Substitutions in an antibody Fv against a Rhabditida glutamate synthase central-N domain-containing protein

Target sequence: MMLSYLQVLKRTTYKGWRTKVIDIVYPTQHDSKGLVPALDRICSEACAAALDGYQVIVLSDRRVCRQLVAISPLLALGAVHQCLLKQQLRMKVAFSMIIYG

Starting Fv, heavy chain (HC) and light chain (LC): VH: DVQLQESGPSLVKPSQTLSLTCSVTGDSISRGKWSWIRKFPGNRLEYMGYVYYDGDTNYNPSLKSRISITRDTSKNQYYLDLNSVTTEDTATYYCANGDLDYWGQGTLVTVSA VL: DIVLTQSPATLSVTPGNSVSLSCRASQSVLNNLHWYQQKSHESPRLLIKYAKYLESGIPSRFSGSGSGTDFTLSINSVETEDFGMYFCQQNFRGPVTFGGGTKLEIK

Computed backbone of the complex, before any changes:
Amino acid sequence: MMLSYLQVLKRTTYKGWRTKVIDIVYPTQHDSKGLVPALDRICSEACAAALDGYQVIVLSDRRVCRQLVAISPLLALGAVHQCLLKQQLRMKVAFSMIIYG
Amino acid sequence: DVQLQESGPSLVKPSQTLSLTCSVTGDSISRGKWSWIRKFPGNRLEYMGYVYYDGDTNYNPSLKSRISITRDTSKNQYYLDLNSVTTEDTATYYCANGDLDYWGQGTLVTVSA
Amino acid sequence: DIVLTQSPATLSVTPGNSVSLSCRASQSVLNNLHWYQQKSHESPRLLIKYAKYLESGIPSRFSGSGSGTDFTLSINSVETEDFGMYFCQQNFRGPVTFGGGTKLEIK
Repeated sequence: MMLSYLQVLKRTTYKGWRTKVIDIVYPTQHDSKGLVPALDRICSEACAAALDGYQVIVLSDRRVCRQLVAISPLLALGAVHQCLLKQQLRMKVAFSMIIYG
Repeated sequence: DVQLQESGPSLVKPSQTLSLTCSVTGDSISRGKWSWIRKFPGNRLEYMGYVYYDGDTNYNPSLKSRISITRDTSKNQYYLDLNSVTTEDTATYYCANGDLDYWGQGTLVTVSA
Repeated sequence: DIVLTQSPATLSVTPGNSVSLSCRASQSVLNNLHWYQQKSHESPRLLIKYAKYLESGIPSRFSGSGSGTDFTLSINSVETEDFGMYFCQQNFRGPVTFGGGTKLEIK
């Protein structure tokens, strides 16, 4: 699509659903040292979203560019899944992925 | 690299609107989040809110009825409007990116009659 | 709001000695706790993100530790350029909040 499905989801509360978009990118200049803090960031954001009552978490690499490199979507999903399990929050949210290109 | 700079009046009268501009170079405000923070006398920092690249905003609840953060992507600038100021709004105002790793120099705004 | 309490309020140290600064959160922030330095007439400068990750360009004498509610910033062998204010900041839930700061000054 076309108009981003994500933008429609963000602006609707159809059936009370709330969607949290989490960007799975980090600054290119941080190189290998940027990955682990970025995983901590996305896991922290996911846990906060679950506690704040969001029902859908979207992991997005849409912001990838010259200054921002994407985390492997599989790695990001695995990390967030495990973090939510550890915090006993996994059953509160569903995942979706937006992979650019 | 990324640079942010605040501009606007240094003196505002009570009950007026405090309006500030943040000019951004080295990055496009069409991506990410763009924040305002203020530092009161006595070294207390308060996060005021942000505008997201698509125009969505998130404000500190303590300011919700008085604050507006907007942007103009064509000028690569974003703005703070704080309504109905009192002397308690006297502070140094900073603009910063969403990760709070790039800050402007700060601008002191004094609210006095 | 999540309250961050920093202690001590002021810490006097002779250059060359090591110090630790404390930040305590009113509820868990996981590891979403960050440290800033602010010298007189300057903007805050990010030192440590996510409790323990040193920001690029920050000297290795700075380090961070902790998780949940208790966090520590350590400076090994304080140098004269290290004097100033230090703030912790959380971005886990609710509005972003900062601690009240610790002033590091020459003894």

The target sequence may be just one domain of the protein. Numbering runs sequentially along each chain, and binder residues carry an HC or LC prefix. Every structure and binding outcome here comes from computation, with no experimental measurement behind it.

The starting Fv sits against a helical stretch of the target running from V36 to D52. LC CDR2 covers the V36 to R41 end, LC CDR1 meets D40, S44 and C47, and LC CDR3 covers C47, A48, L51 and D52. Each variant is built on, and compared with, the best design so far, which I call the reference.

1. LC R93Y. This CDR3 arginine packs against target A48 and L51, hydrogen-bonds to the L51 backbone and forms a salt bridge with D52. The tyrosine form of the binder is predicted to grip the target far less tightly, so the starting design remains the reference. No reliable binding arrangement emerges. Tyrosine has no positive charge to offer D52, and its ring may be a poor substitute for a long, flexible side chain.

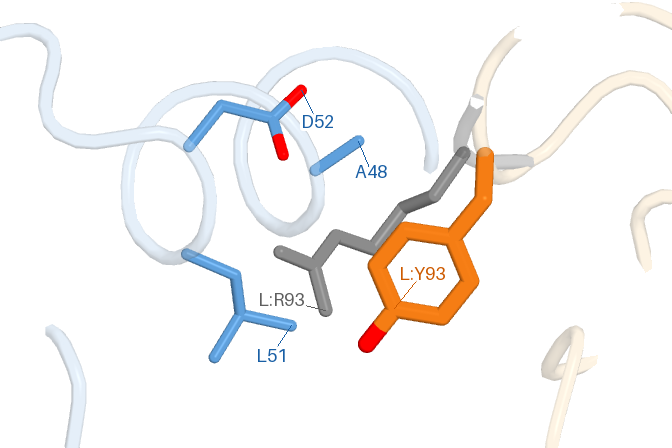
LC R93Y beside target A48, L51 and D52, with the variant laid onto the earlier design's pose; in the close-ups, the old side chain is gray, the new one orange and the target's residues blue. In every panel, a dashed line is a polar contact in that particular model; the text counts only contacts that most of the models share.

2. LC R93K. Lysine replaces the same arginine, which contacts target A48, L51 and D52. My read on the prediction is probably a large loss in affinity. Again the model cannot place the Fv with confidence. Charge alone seems insufficient: arginine's flat guanidinium group can donate hydrogen bonds to separate partners in a geometry that lysine's amine may not match.

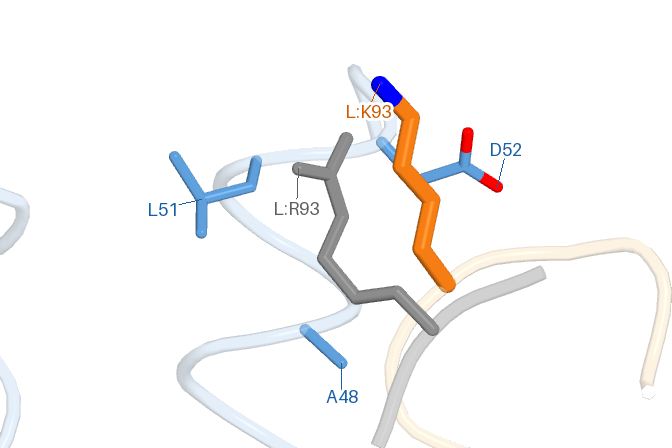
LC R93K with target A48, L51 and D52.

3. LC Y53L. This CDR2 tyrosine lies against target V36, P37 and D40, and hydrogen-bonds to D40. The computed verdict is sharply reduced binding. The complex is too uncertain for new contacts to be read. Leucine is hydrophobic, but lacks both the flat ring and the hydroxyl, so it probably cannot cover the nonpolar patch while also engaging the aspartate.

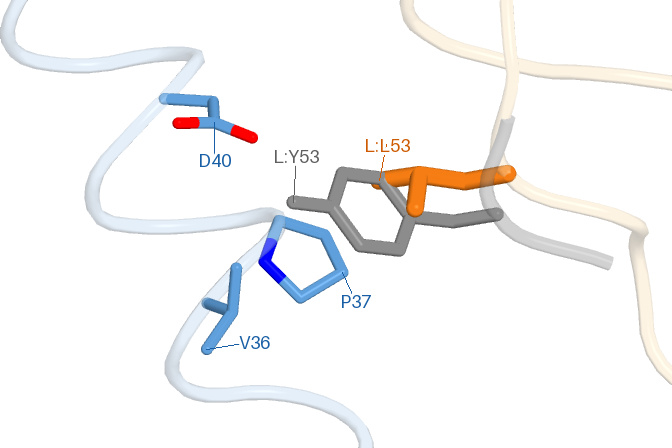
LC Y53L with target V36, P37 and D40.

4. LC L30R and LC N32A. In CDR1, the leucine rests on target C47, while the asparagine packs against S44 and hydrogen-bonds to it. As long as both are included, the binder is expected to track the reference closely, and the pair is not adopted. LC R30 still rests on C47, LC A32 only grazes S44, and HC R31 picks up target C65. The S44 hydrogen bond looks dispensable here, although a gain from one substitution could mask a loss from the other.

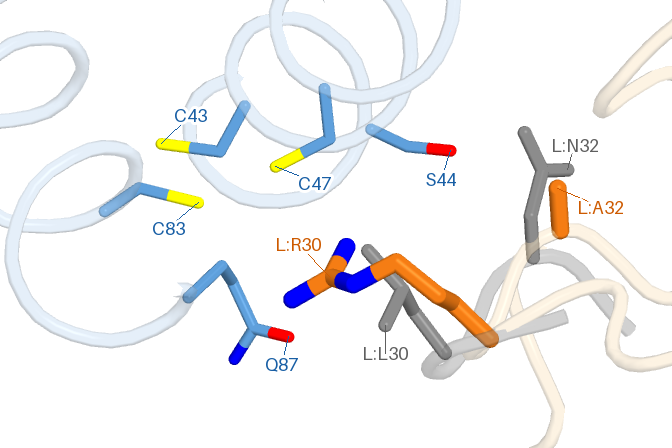
LC L30R and LC N32A with target C43, S44, C47, C83 and Q87.

5. LC N91D. This CDR3 asparagine has no persistent contact with the target. The aspartate form is predicted to hold the target less tightly. It makes no lasting contact either, but LC N32 loses its packing on target S44. Meanwhile HC R31 meets C65, HC Y52 hydrogen-bonds to D23, and HC Y53 packs on R63. These contacts don't readily explain the loss; the new charge may disturb the neighboring loops.

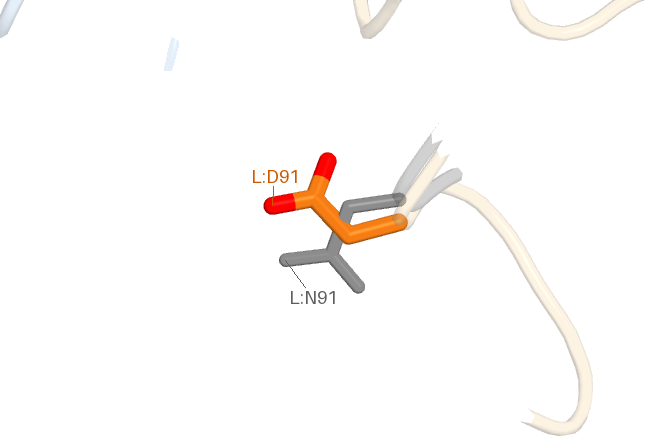
LC N91D, with no target residue close enough to be drawn.

6. LC L30E. The leucine on target C47 becomes an acid. I read the model as showing a probable drop in affinity. Glutamate still packs on C47, and the HC Y52 bond to target D23 and HC Y53 contact with R63 appear again. Since arginine is tolerated here, at least alongside LC N32A, negative charge at this position is a likelier problem than polarity itself.

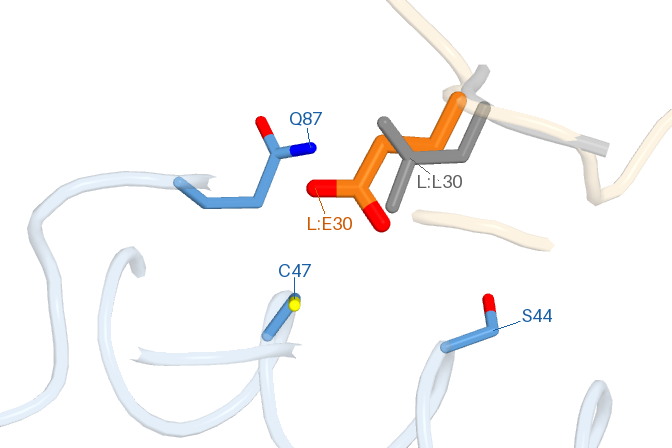
LC L30E with target S44, C47 and Q87.

7. HC R31N. This CDR1 arginine only brushes target R63 and Q67. The verdict is improved predicted binding, and this variant becomes the reference. Asparagine hydrogen-bonds to Q67, while HC Y53 gains packing on target R63 and the framework residue LC K49 on P37. Removing a positive charge near R63 plausibly eases repulsion, and the short amide supplies a well-placed polar partner.

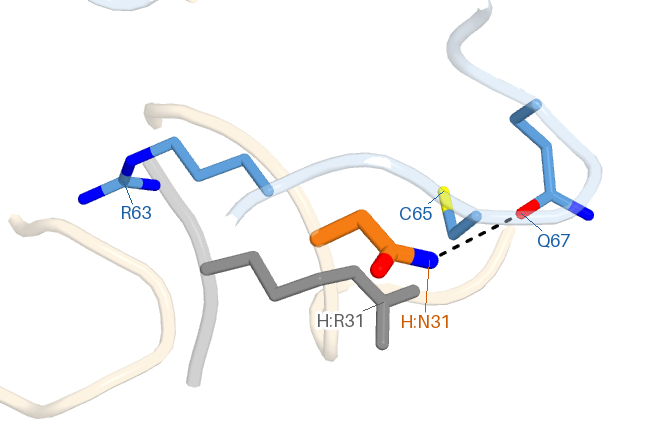
HC R31N with target R63, C65 and Q67.

8. LC F92Q. The phenylalanine in CDR3 covers target C47, A48 and L51. With glutamine there, the binder is expected to fall far short of the reference. No dependable pose is found. Those target residues form a nonpolar patch on the helix, and a polar amide is probably a poor replacement for the ring that buries it.

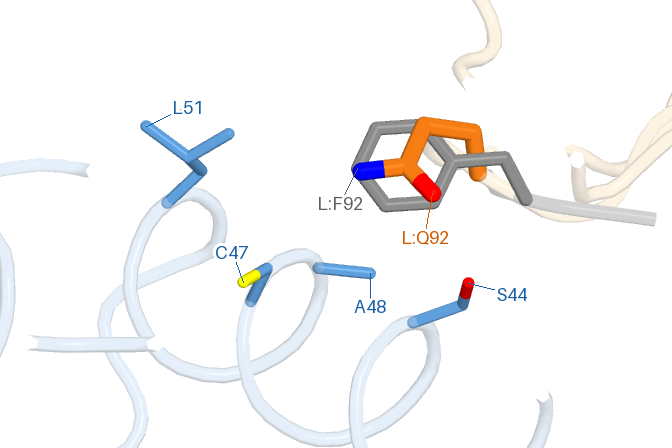
LC F92Q with target S44, C47, A48 and L51.

9. LC R93S. Serine replaces the arginine that spans target A48, L51 and D52. The serine form has a much weaker predicted grip, and the model settles on no trustworthy placement. Such a short, neutral side chain probably gives up both the packing and the reach to D52.

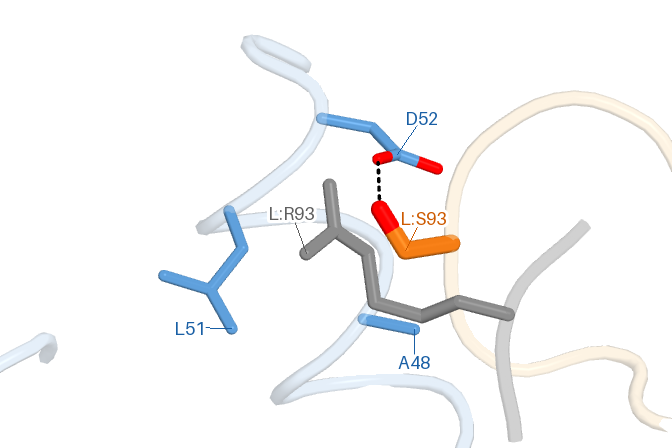
LC R93S with target A48, L51 and D52.

10. HC Y53H. In the reference, this CDR2 tyrosine packs against target R63. My read is probably no real difference in computed affinity, so tyrosine stays. Histidine keeps the packing and adds a hydrogen bond to R63. Either ring seems adequate against the arginine, and the extra bond may be worth little where it competes with water.

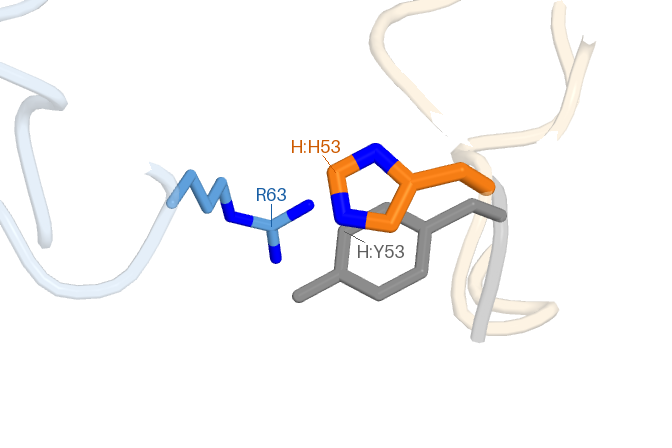
HC Y53H with target R63.

11. LC F92N. Asparagine replaces the ring lying over target C47, A48 and L51. The modelled verdict is greatly reduced binding, with no convincing pose. Together with the glutamine result, this suggests that the patch needs a large hydrophobic partner, though neither variant separates size from aromatic character.

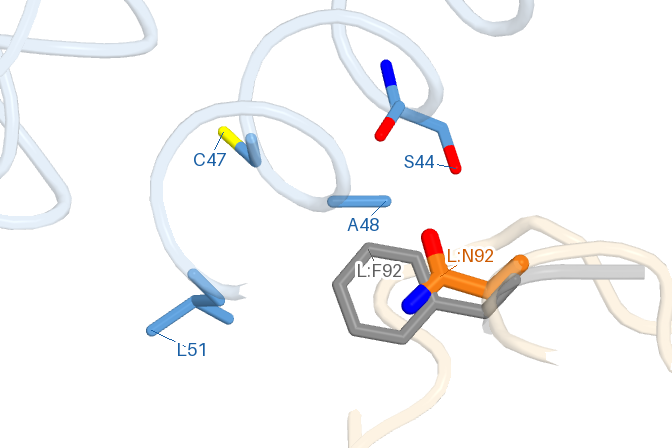
LC F92N with target S44, C47, A48 and L51, the variant laid onto the earlier design's pose.

12. LC R93I. A branched hydrophobic residue replaces the arginine contacting target A48, L51 and D52. As long as isoleucine is included, the binder is predicted to underperform the reference. It still packs on A48 and L51, and LC Y53 regains packing on target D40, but the backbone hydrogen bond and salt bridge are gone. The retained packing may be why this loss is milder than the earlier ones at this position.

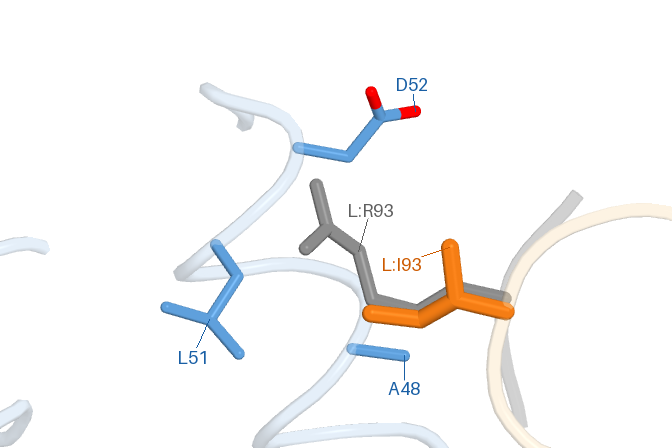
LC R93I with target A48, L51 and D52.

13. LC R93K. Lysine is now tested with HC N31 present, replacing the arginine that links target L51 and D52. This form is modelled as gripping far less tightly. Its placement is again unreliable, so the HC improvement apparently cannot make up for losing the guanidinium group.

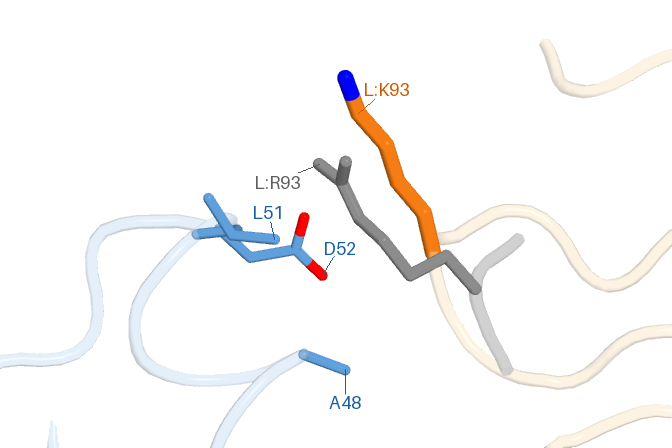
LC R93K with target A48, L51 and D52.

14. LC Y53K. In the reference, this tyrosine packs on target V36 and P37 and hydrogen-bonds to D40. Here I read the prediction as a probable loss in affinity. Lysine forms a salt bridge with D40 but gives up the packing. It falls less far than leucine did against the earlier reference, which suggests that a polar link to D40 helps, while tyrosine does best by covering V36 and P37 as well.

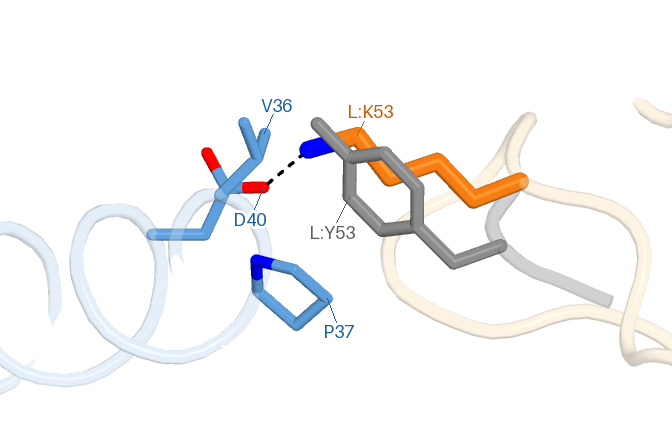
LC Y53K with target V36, P37 and D40.

15. LC N31I and LC R93K. The CDR1 asparagine hydrogen-bonds to target D40, and the arginine engages A48, L51 and D52. The verdict on the pair is much weaker predicted binding, without a credible pose. Isoleucine cannot donate that side-chain hydrogen bond, but LC R93K alone already causes a large loss, so the effect of LC N31I remains unknown.

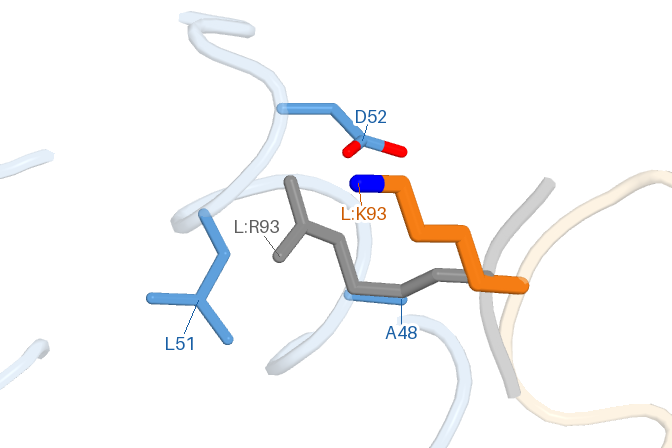
LC R93K with target A48, L51 and D52, the variant laid onto the earlier design's pose.

16. LC R93P. Proline takes the place of the arginine on target A48, L51 and D52. With it included, the binder is expected to trail the reference badly. The Fv adopts a different pose, in which proline packs only on L51. Arginine's polar contacts are lost, and the constrained backbone may also reshape CDR3.

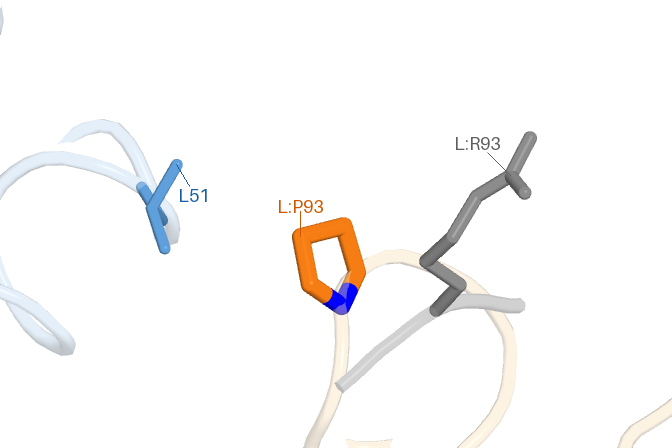
LC R93P with target L51, the old binder laid onto the new pose.

17. HC G55E and LC N32D. The CDR2 glycine has no stable target contact, while the asparagine packs on and hydrogen-bonds to target S44. This form is predicted to grip the target more tightly, and both substitutions join the reference. LC D32 keeps the same S44 contacts, and HC E55 makes no lasting ones, so direct contacts don't explain the gain. Longer-range attraction to basic target residues is possible, but neither substitution can be credited separately.

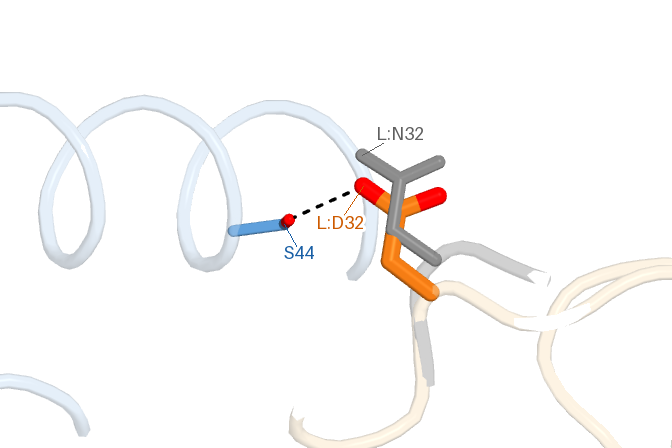
LC N32D with target S44.

18. HC Y52D. In the reference, this CDR2 tyrosine hydrogen-bonds to target D23. My read on the model is probably a gain in affinity, and the substitution is carried forward. Aspartate forms a salt bridge with target K10 instead. HC N31 also packs against target R63 and hydrogen-bonds to its side chain and backbone. A small acid likely suits this basic region and may let the HC loops settle closer.

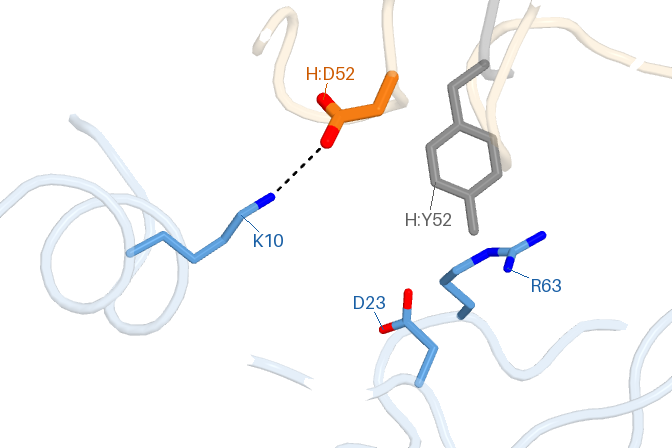
HC Y52D with target K10, D23 and R63.

The best design overall carries HC R31N, HC Y52D, HC G55E and LC N32D. Its predicted binding is far better than that of the starting Fv, and its interface is modelled with confidence.

Final sequences: VH: DVQLQESGPSLVKPSQTLSLTCSVTGDSISNGKWSWIRKFPGNRLEYMGYVDYDEDTNYNPSLKSRISITRDTSKNQYYLDLNSVTTEDTATYYCANGDLDYWGQGTLVTVSA VL: DIVLTQSPATLSVTPGNSVSLSCRASQSVLNDLHWYQQKSHESPRLLIKYAKYLESGIPSRFSGSGSGTDFTLSINSVETEDFGMYFCQQNFRGPVTFGGGTKLEIK

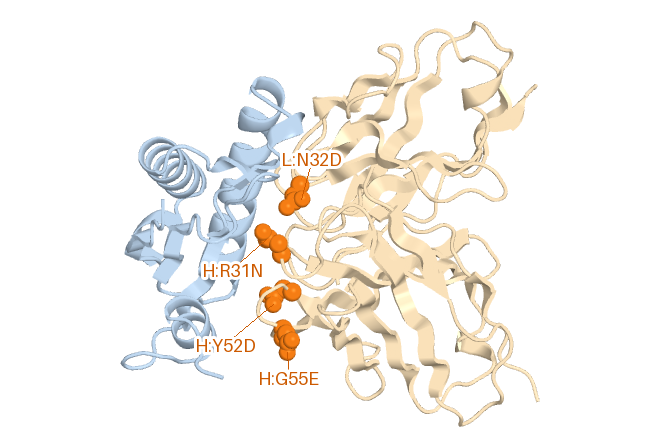
The whole final complex, with the target pale blue, the binder pale orange and the side chains that differ from the start as orange spheres.

On the target's V36 to D52 helix, the predictions favor keeping three LC residues. LC F92 supplies a large hydrophobic ring for C47, A48 and L51. LC R93 combines packing with a bond to the L51 backbone and a salt bridge to D52. LC Y53 covers V36 and P37 while hydrogen-bonding to D40. Around them, LC Y50 packs on D40 and R41, LC N31 bonds to D40, and LC D32 to S44, though their individual contributions are not isolated.

Facing the target's basic K10, R11, R62 and R63, the predictions favor acidic and neutral polar HC side chains. HC D52 pairs with K10, and the original HC D54 and HC D56, which are never varied, pair with K10 and R62 and with K10 and R11, respectively. Next to R63, asparagine is preferred to arginine at HC 31, and either tyrosine or histidine serves at HC 53.

The predictions argue against every tested replacement of LC R93, including lysine, against polar amides at LC 92, and against leucine or lysine at LC 53. They also disfavor glutamate at LC 30 and aspartate at LC 91, so negative charge is worth adding selectively, with the best support where it faces the target's basic patch.